Researcher: The target is the relaxase/mobilisation nuclease domain from Sphingobacterium.

Target sequence: MIVKILSSAKSFGGVRYNTDKIQQDKGELVKAANFGALGAMTSLRPSDYINYLELQTSASKKIKNPQFHVAISCKGRSHSKEELTEIAEKWLKGMGYENQPYLLIFHKDTKNNHIHIVSTRVGRDGEKNQR

Starting minibinder: DELVFRVGDASDEEIFRRVLSALRAEGKRDTIAAIPIGSESRARSLSRYFREQRDSPEVRRLKPMLARSDDTAVLFVQARFRN

Computed backbone of the complex, before any changes:
């Protein structure tokens, strides 16, 4: 099991990267957590998630690169979509992101199953993953 | 960290003042107000009203965000206050 925290970024381009995979039938959105009333809406666009992440990020002017983008990979198909989702959620809880708005996107387009997390570093608990 | 508001028969100004009063009282910068709106024309009107208030002296920053689907809309609002 390999966890890669990708370089932080000013924008939430990871949302479009991952939703582009979904449109190519190479991935699946398995969870959108802590988006409040947005999460109850149907037929959302990638920009809706980006705009919500930007809205929460606007609570801080100190964090210049708010994108939190993580890839969690297993060897081959050793873990299912459901198993990787559970692992990602446990990992996020340990990182202090359980109450942050986040997306989980499963990828099946390589020989290794992997799951992407996209969230914001900005929250009321601070920047636990900012070095 | 989300406060939910009903539009009812209230004017745009009345909703604006209720939302800002609640956000100020909450005192947390990451608090988001959510305003579900059943009419698209009302959603656009209210969203415009909030955007026009961005220069209000009582806020350091006011950020409205309108999300719409075919038959629902929610206006999200976050504010940072002076003092």
């Amino acid at each position: 099991m390999i966890v890669k925290i990708l370089s932080s970024a000013k924008s939430f381009g990871g949302v479009r990267y991952n939703t582009d995979k979904i449109q190519q039938d190479k991935g699946e959105l398995v969870k959108a957590a802590n988006f409040g009333a947005l999460g109850a809406m149907t037929s959302l666009r990638p920009s809706d998630y980006i705009n919500y992440l930007e809205l929460q990020t606007s609570a801080s002017k100190k964090i210049k690169n708010p994108q939190f983008h993580v890839a969690i990979s297993c060897k081959g198909r050793s873990h299912s979509k459901e198993e990787l989702t559970e692992i990602a959620e446990k990992w996020l809880k340990g990182m202090g992101y359980e109450n942050q708005p986040y997306l989980l996107i499963f990828h099946k387009d390589t020989k290794n199953n992997h799951i992407h997390i996209v969230s914001t570093r900005v929250g009321r608990d601070g920047e636990k993953n900012q070095r | 960290d989300e406060l939910v508001f009903r539009v009812g028969d209230a004017s745009d100004e009345e909703i604006f003042r209720r939302v800002l009063s609640a956000l100020r009282a909450e005192g947390k910068r990451d608090t988001i107000a959510a305003i579900p709106i059943g009419s698209e024309s009302r959603a656009r009107s209210l969203s415009r009203y909030f955007r026009e208030q961005r220069d209000s002296p009582e806020v350091r920053r006011l950020k409205p965000m309108l999300a719409r689907s075919d038959d629902t809309a929610v206006l999200f609002v976050q504010a940072r206050f002076r003092n």

Modeller: All structures and binding outcomes here are computed, with no experimental support.

Researcher: In the binder, Arg61 on strand 3 hydrogen-bonds to target Ser58, and Phe76 on strand 4 lies against target Ala37, Leu38 and Tyr52. Does R61D/F76L give the target a stronger partner than the starting design?

Modeller: No, a far weaker one is predicted. Asp61 has no stable contact, and Leu76 no longer reaches Ala37. Binder Met65 also loses target Tyr52, and binder Arg80 its bond to target Ala59. Both new side chains are smaller, so lost reach probably matters.

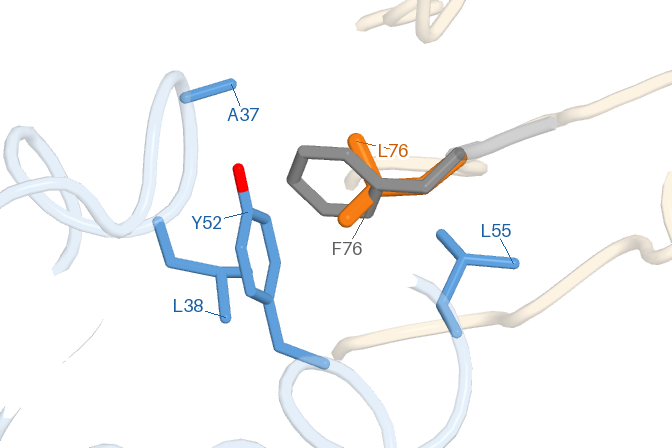
F76L beside target Ala37, Leu38, Tyr52 and Leu55, with the old side chain gray, the new one orange and target residues blue. Each close-up shows one of several predicted models, with close polar atoms joined by dashes; only those that persist from model to model count as bonds in the text.

Researcher: Binder Lys28, in a loop, has no lasting contact, while Lys63 on strand 3 rests against target Leu55. Does K28R/K63R reduce the binder's hold?

Modeller: Yes, the predicted hold is reduced. Arg28 stays free, and Arg63 touches target Ser58 as well as Leu55. Both charges are preserved, and the contacts don't explain the decline.

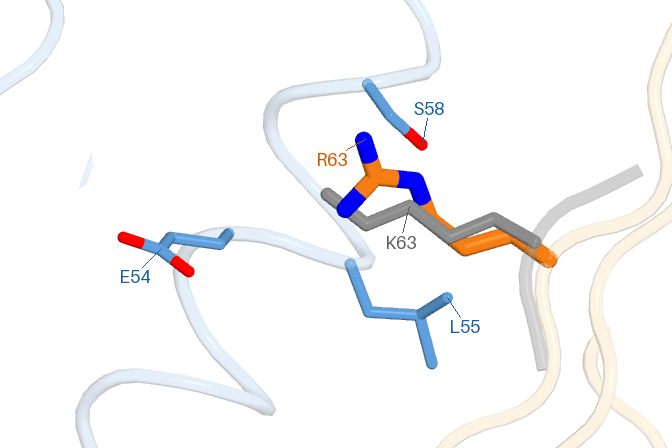
K63R with target Glu54, Leu55 and Ser58.

Researcher: In the binder's loops, Arg29 grazes target Ala59, and Ser69 grazes target Met41 and Thr42. What does R29T/S69Y do to affinity?

Modeller: It lowers predicted affinity sharply, leaving no reliable docking arrangement. A large ring may crowd the loop around target Met41, though shortening Arg29 could also matter.

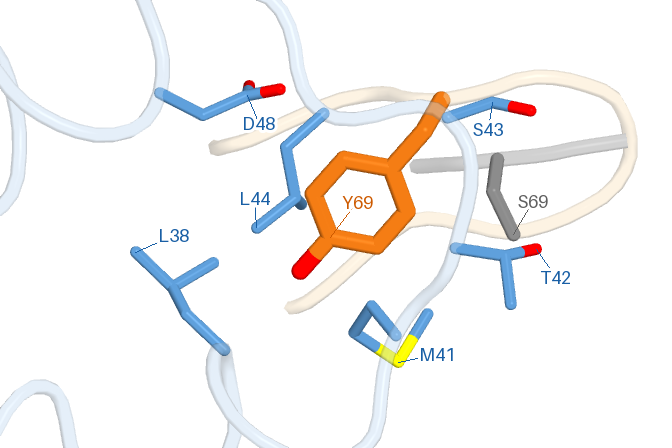
S69Y near target Met41, Thr42 and Ser43.

Researcher: Binder Asp1, at the terminus, brushes target Arg124, and Arg61 bonds to target Ser58, including its backbone. Estimate whether D1W/R61Y improves, impairs or maintains binding.

Modeller: It likely impairs it. Trp1 only skims Arg124, Tyr61 barely reaches Ser58, and binder Met65 loses target Asp48. A rigid ring seems a poor substitute for arginine's flexible hydrogen-bond donor.

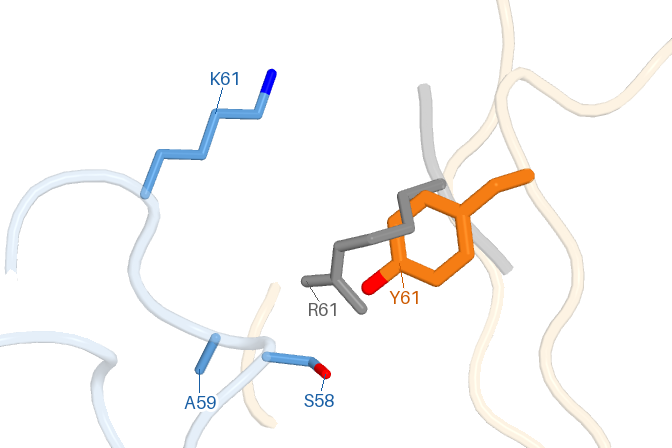
R61Y with target Ser58, Ala59 and Lys61.

Researcher: On binder strand 3, Ala67 sits against target Met41, while Arg61 holds target Ser58. Does R61K/A67F make it bind better?

Modeller: No, it is predicted to bind much worse and has no dependable placement. Lysine keeps the charge but offers fewer hydrogen-bonding options, and phenylalanine may overfill a space that suits a methyl group.

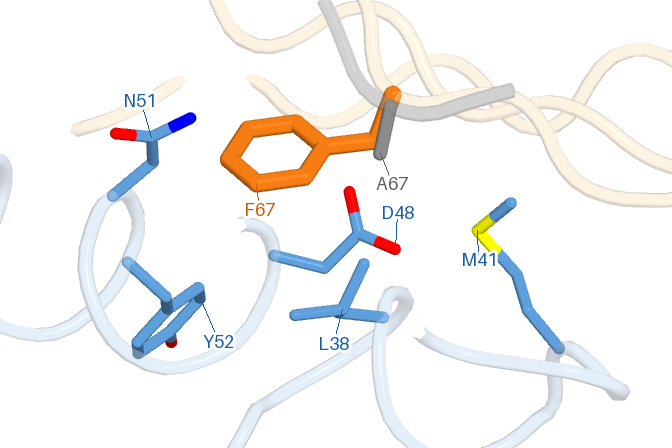
A67F among target Leu38, Met41, Asp48 and Tyr52.

Researcher: Binder Ser69 lightly touches target Met41 and Thr42, and Phe76 covers target Ala37, Leu38 and Tyr52. Is S69D/F76M enhancing, neutral or detrimental?

Modeller: Strongly detrimental in the prediction, with no trustworthy complex. Methionine is hydrophobic but lacks the flat ring that seems to suit this patch. A new charge near target Met41 may add to the cost.

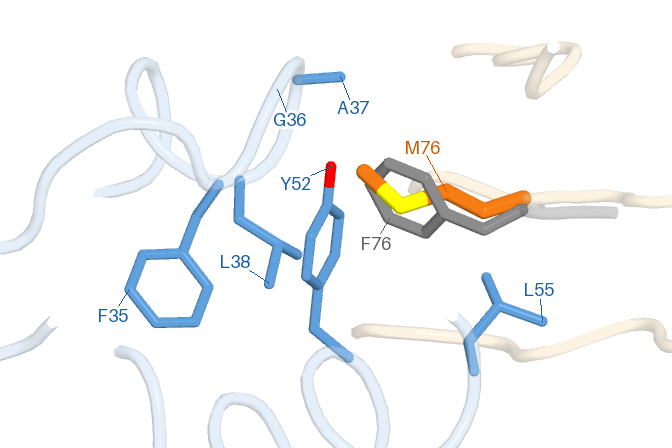
F76M with target Ala37, Leu38, Tyr52 and Leu55.

Researcher: Along strand 4, binder Phe76 occupies that patch and Arg80 bonds to the backbone of target Ala59. Does F76R/R80P make a stronger partner?

Modeller: No, a much weaker one is expected, and its position on the target is uncertain. Arginine would bring charge into a hydrophobic site. Proline cannot donate a hydrogen bond and tends to distort strands, so either mutation could be responsible.

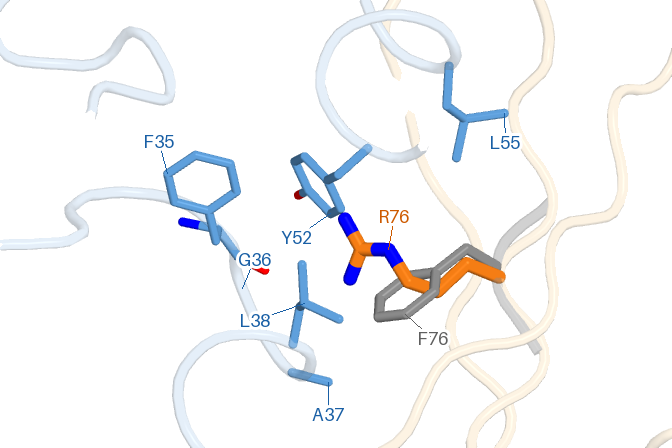
F76R laid onto the earlier design's pose, near target Ala37, Leu38 and Tyr52.

Researcher: Binder Arg68 on strand 3 just reaches target Met41, and Phe76 meets target Ala37, Leu38 and Tyr52. Does R68H/F76M loosen the hold?

Modeller: Yes, the modelled hold is far looser, with no convincing bound arrangement. F76M has now fared badly alongside different mutations, which casts suspicion on removing the ring.

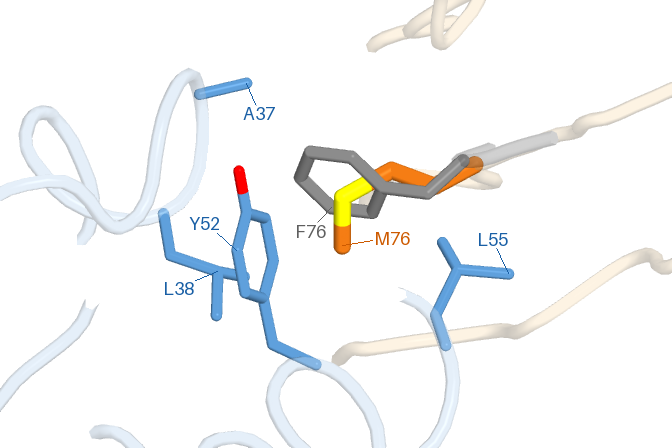
F76M beside target Ala37, Leu38, Tyr52 and Leu55.

Researcher: Binder Ala67 contacts target Met41. Gln78, on strand 4, leans on target Leu55 and hydrogen-bonds to Ser58. How does A67Y/Q78S affect affinity?

Modeller: Predicted affinity falls steeply, and no pose is credible. Tyrosine may crowd position 67, as phenylalanine may have, while serine is probably too short to reproduce glutamine's contacts.

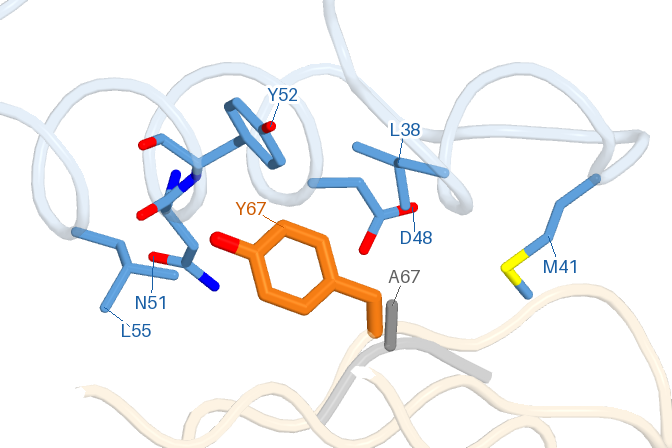
A67Y near target Leu38, Met41, Asp48 and Tyr52.

Researcher: Binder Val7 is a loop residue with no consistent target contact, and Lys63 lies along target Leu55. Would you expect V7L/K63A to improve, impair or maintain binding?

Modeller: It likely impairs it severely, and the docking becomes unreliable. Lysine's carbon chain can cover a leucine in a way alanine cannot. Leu7 might also disturb the binder's own fold.

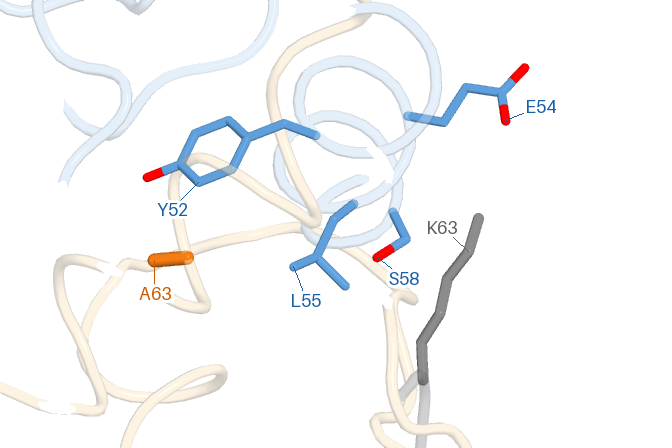
K63A laid onto the earlier design's pose, with target Tyr52, Glu54, Leu55 and Ser58.

Researcher: Binder Ser69 skirts target Met41 and Thr42, and Phe76 fills the patch by target Tyr52. Does S69I/F76M bind better?

Modeller: No, computed binding is far worse, again without a clear placement. Neither a charged nor a hydrophobic residue at 69 rescues Met76, although the mutations at 69 may be harmful themselves.

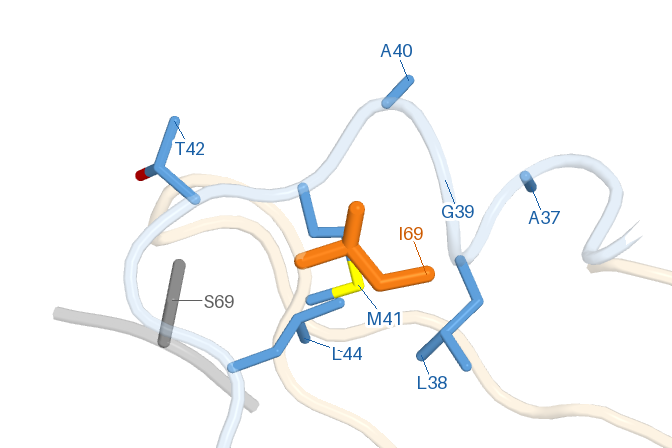
S69I laid onto the earlier design's pose, near target Ala40, Met41 and Thr42.

Researcher: Binder Lys28 has no regular contact, and Ile32 on strand 2 touches target Leu55. How would you classify K28R/I32R?

Modeller: Enhancing, by the prediction, so it becomes the current lead. Arg32 keeps Leu55 and adds hydrogen bonds to target Tyr52 and Gln56, despite nearing the positive target Arg124. Binder Arg29 gains target Asp125, and Gln78 bonds to the backbone of target Leu55, though binder Met65 loses target Asp48. Arg28 remains unengaged and also appeared in a weaker candidate, so the likelier cause is position 32, where a long chain with a polar tip reaches groups that isoleucine cannot bond to.

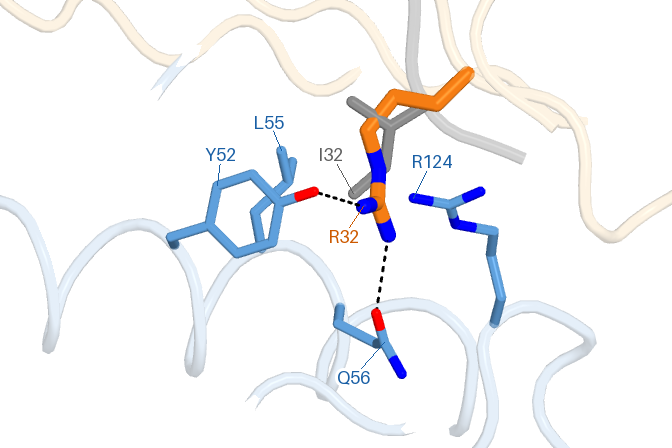
I32R with target Tyr52, Leu55, Gln56 and Arg124.

Researcher: In this lead, binder Arg68 brushes target Met41, Arg45 and Asp48, and Asp70 in the following loop hydrogen-bonds to target Ser43. Does R68F/D70R give a stronger partner?

Modeller: No, the predicted partner is far weaker. Phe68 makes only glancing contacts, now including target Leu44, and Arg70 has no steady ones. The Ser43 bond apparently goes without any useful replacement.

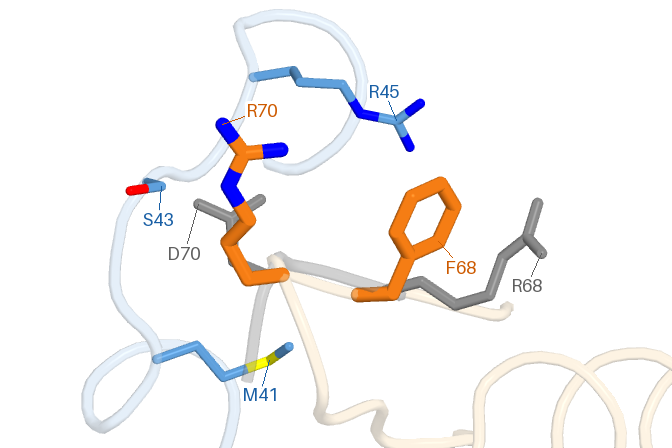
R68F/D70R near target Met41, Ser43 and Arg45.

Researcher: The backbone of binder Asp1 now bonds to target Arg124, and Ala34 on strand 2 grazes target Ala37. Does D1E/A34M reduce the hold?

Modeller: Yes, the predicted hold drops greatly. Glu1 merely brushes Arg124, which bonds to the backbone of binder Asp30 instead. Met34 presses against Ala37, while binder Glu2 loses target Gly36 and its bond to Ala37's backbone. The larger methionine may be displacing Glu2.

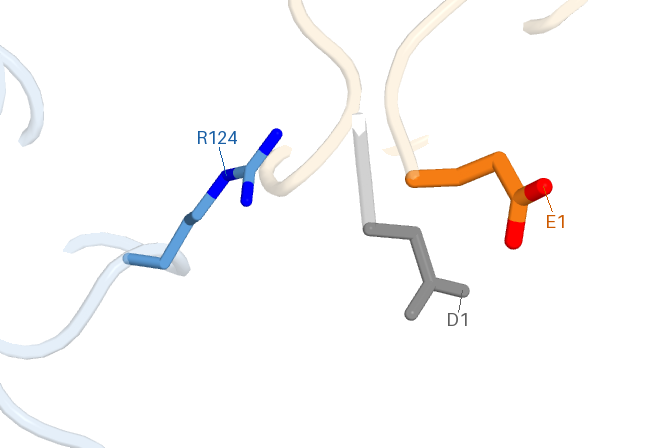
D1E beside target Arg124.

Researcher: Binder Glu2, on strand 1, makes those Gly36 and Ala37 contacts in the current lead, and Phe76 touches target Ala37, Leu38, Tyr52 and Leu55. What does E2P/F76Y do to affinity?

Modeller: It lowers predicted affinity drastically, and no reliable complex emerges. Proline cannot supply glutamate's hydrogen bonding, and tyrosine's hydroxyl may fit poorly in the hydrophobic patch. Their effects can't be separated.

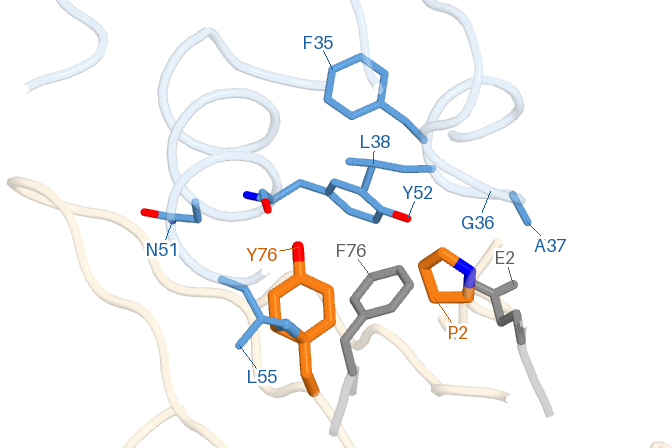
F76Y/E2P with target Gly36, Ala37, Leu38, Tyr52 and Leu55.

Researcher: Binder Asp1 has its backbone bond to target Arg124. Arg32 bonds to target Tyr52 and Gln56 and touches Leu55, close to Arg124. What is your estimate for D1E/R32K?

Modeller: It likely improves binding, and this candidate becomes the current lead. Glu1 has no stable contact, but Lys32 nestles against Tyr52, Leu55 and Gln56, keeping the Gln56 bond. It no longer sits close to Arg124, though binder Arg28 now does. Binder Glu2 gains contact with target Ala37, and Asp30 bonds to the backbone of target Asp125. The slimmer lysine may fit this helix better, although neither mutation is isolated.

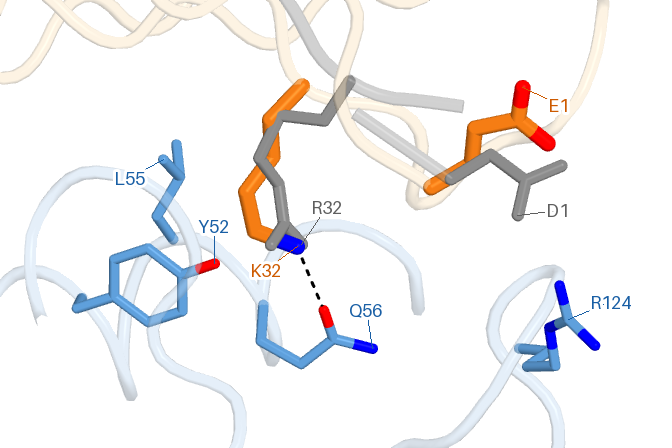
R32K/D1E with target Tyr52, Leu55, Gln56 and Arg124.

Researcher: Binder Leu20, in helix 1, has no persistent target contact, while Lys32 lies against target Tyr52, Leu55 and Gln56. Does L20I/K32R bind better?

Modeller: No, predicted binding is worse. Ile20 stays off the interface. Arg32 bonds to Tyr52 and Gln56 but leaves Leu55 and presses against the like-charged target Arg124. Binder Asp30 loses its bond to target Asp125, though Arg29 gains one, plus a salt bridge to target Glu127. This fits a preference for lysine at 32, but Ile20 could also unsettle the helix.

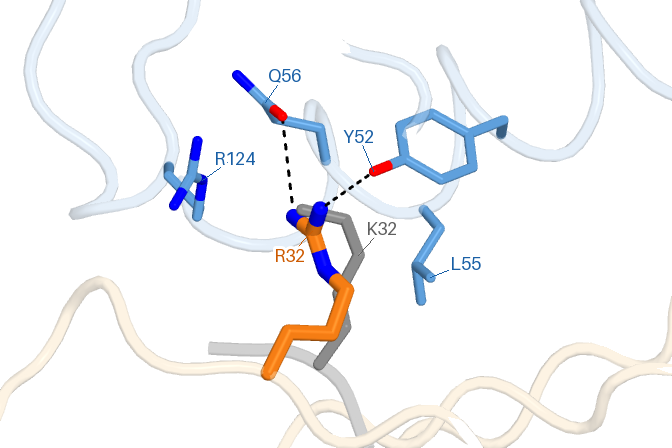
K32R with target Tyr52, Leu55, Gln56 and Arg124.

Researcher: Binder Lys32 holds those same helix residues, and Met65 on strand 3 rests against target Asn51, Tyr52 and Leu55. Is K32R/M65F enhancing, neutral or detrimental?

Modeller: Strongly detrimental, as modelled. Arg32 and its neighboring loop behave as in the previous candidate, while Phe65 trades Leu55 for target Asp48. Both positions lose Leu55, which may explain the larger drop.

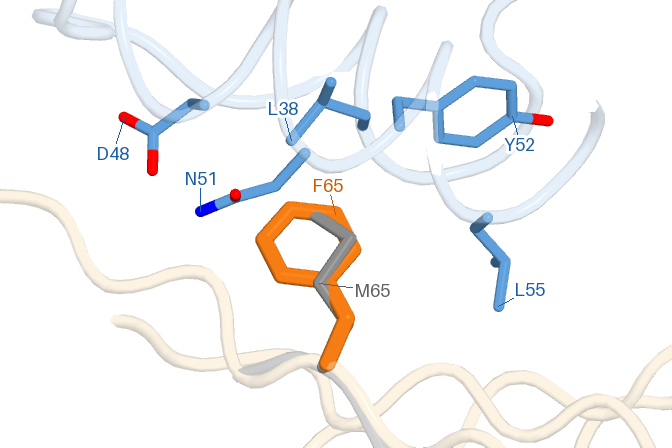
M65F with target Asp48, Asn51, Tyr52 and Leu55.

Researcher: Binder Thr31, in a loop, has no settled contact, and Met65 touches target Asn51, Tyr52 and Leu55. Does T31G/M65F make a stronger partner?

Modeller: No, a far weaker one is predicted. Gly31 stays unengaged, and Phe65 keeps all of methionine's partners, so losing Leu55 cannot be the whole explanation for M65F. Binder Arg80 gains a bond to target Ala59, but Glu2 loses its packing against target Gly36 and Ala37, and Lys32 nears target Arg124. The rigid ring may shift how the sheet sits, or glycine may loosen the loop.

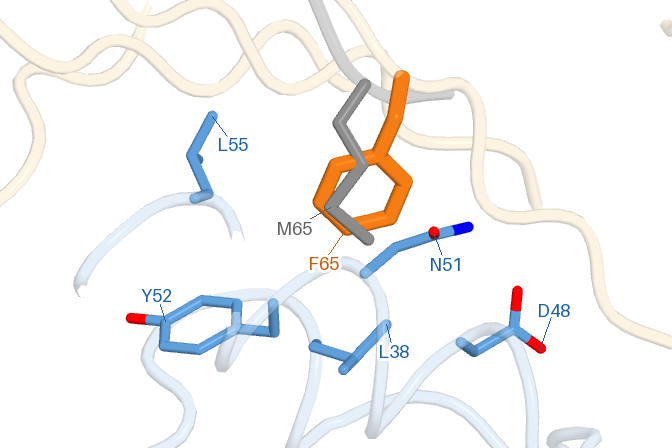
M65F beside target Leu38, Asn51, Tyr52 and Leu55.

Researcher: Which design is best overall, and what does this target want from a binder?

Modeller: The current lead, carrying D1E/K28R/I32K relative to the start. Its predicted binding is far better, and its modelled interface is confident.

Final sequence: EELVFRVGDASDEEIFRRVLSALRAEGRRDTKAAIPIGSESRARSLSRYFREQRDSPEVRRLKPMLARSDDTAVLFVQARFRN

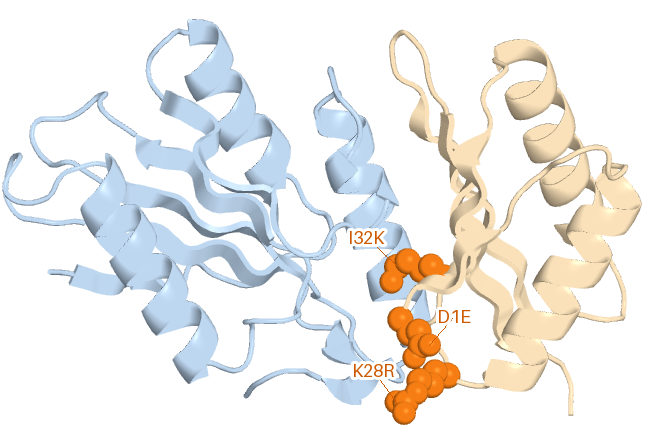
The whole final complex, with the target pale blue, the binder pale orange and side chains that differ from the start as orange spheres.

Modeller: The predictions favor a binder sheet covering target Ala37, Leu38, Met41, Tyr52 and Leu55. On the binder, that means phenylalanine's plain ring at 76, flexible methionine at 65, and the compact hydrophobic Ala67 and Val74 beside target Met41.

Around that core, they favor long side chains with polar tips. Binder Lys32 lies along the target helix and bonds to Gln56, Arg61 and Lys63 bond to target Ser58, and Gln78 bonds to the backbone of target Leu55. At the edges, binder Glu2 secures the backbone of target Ala37, and Asp30 that of target Asp125. Of the retained mutations, Lys32 has the clearest structural rationale, while Glu1 and Arg28 may be passengers.

They argue against replacing binder Phe76 or Arg61, putting rings at 65 or 67, enlarging Ala34 or Ser69, shortening Lys63 or Gln78, and placing proline in the contacting strands. Every candidate pairs its mutations, so these preferences are inferences, best supported where a position recurs with different partners.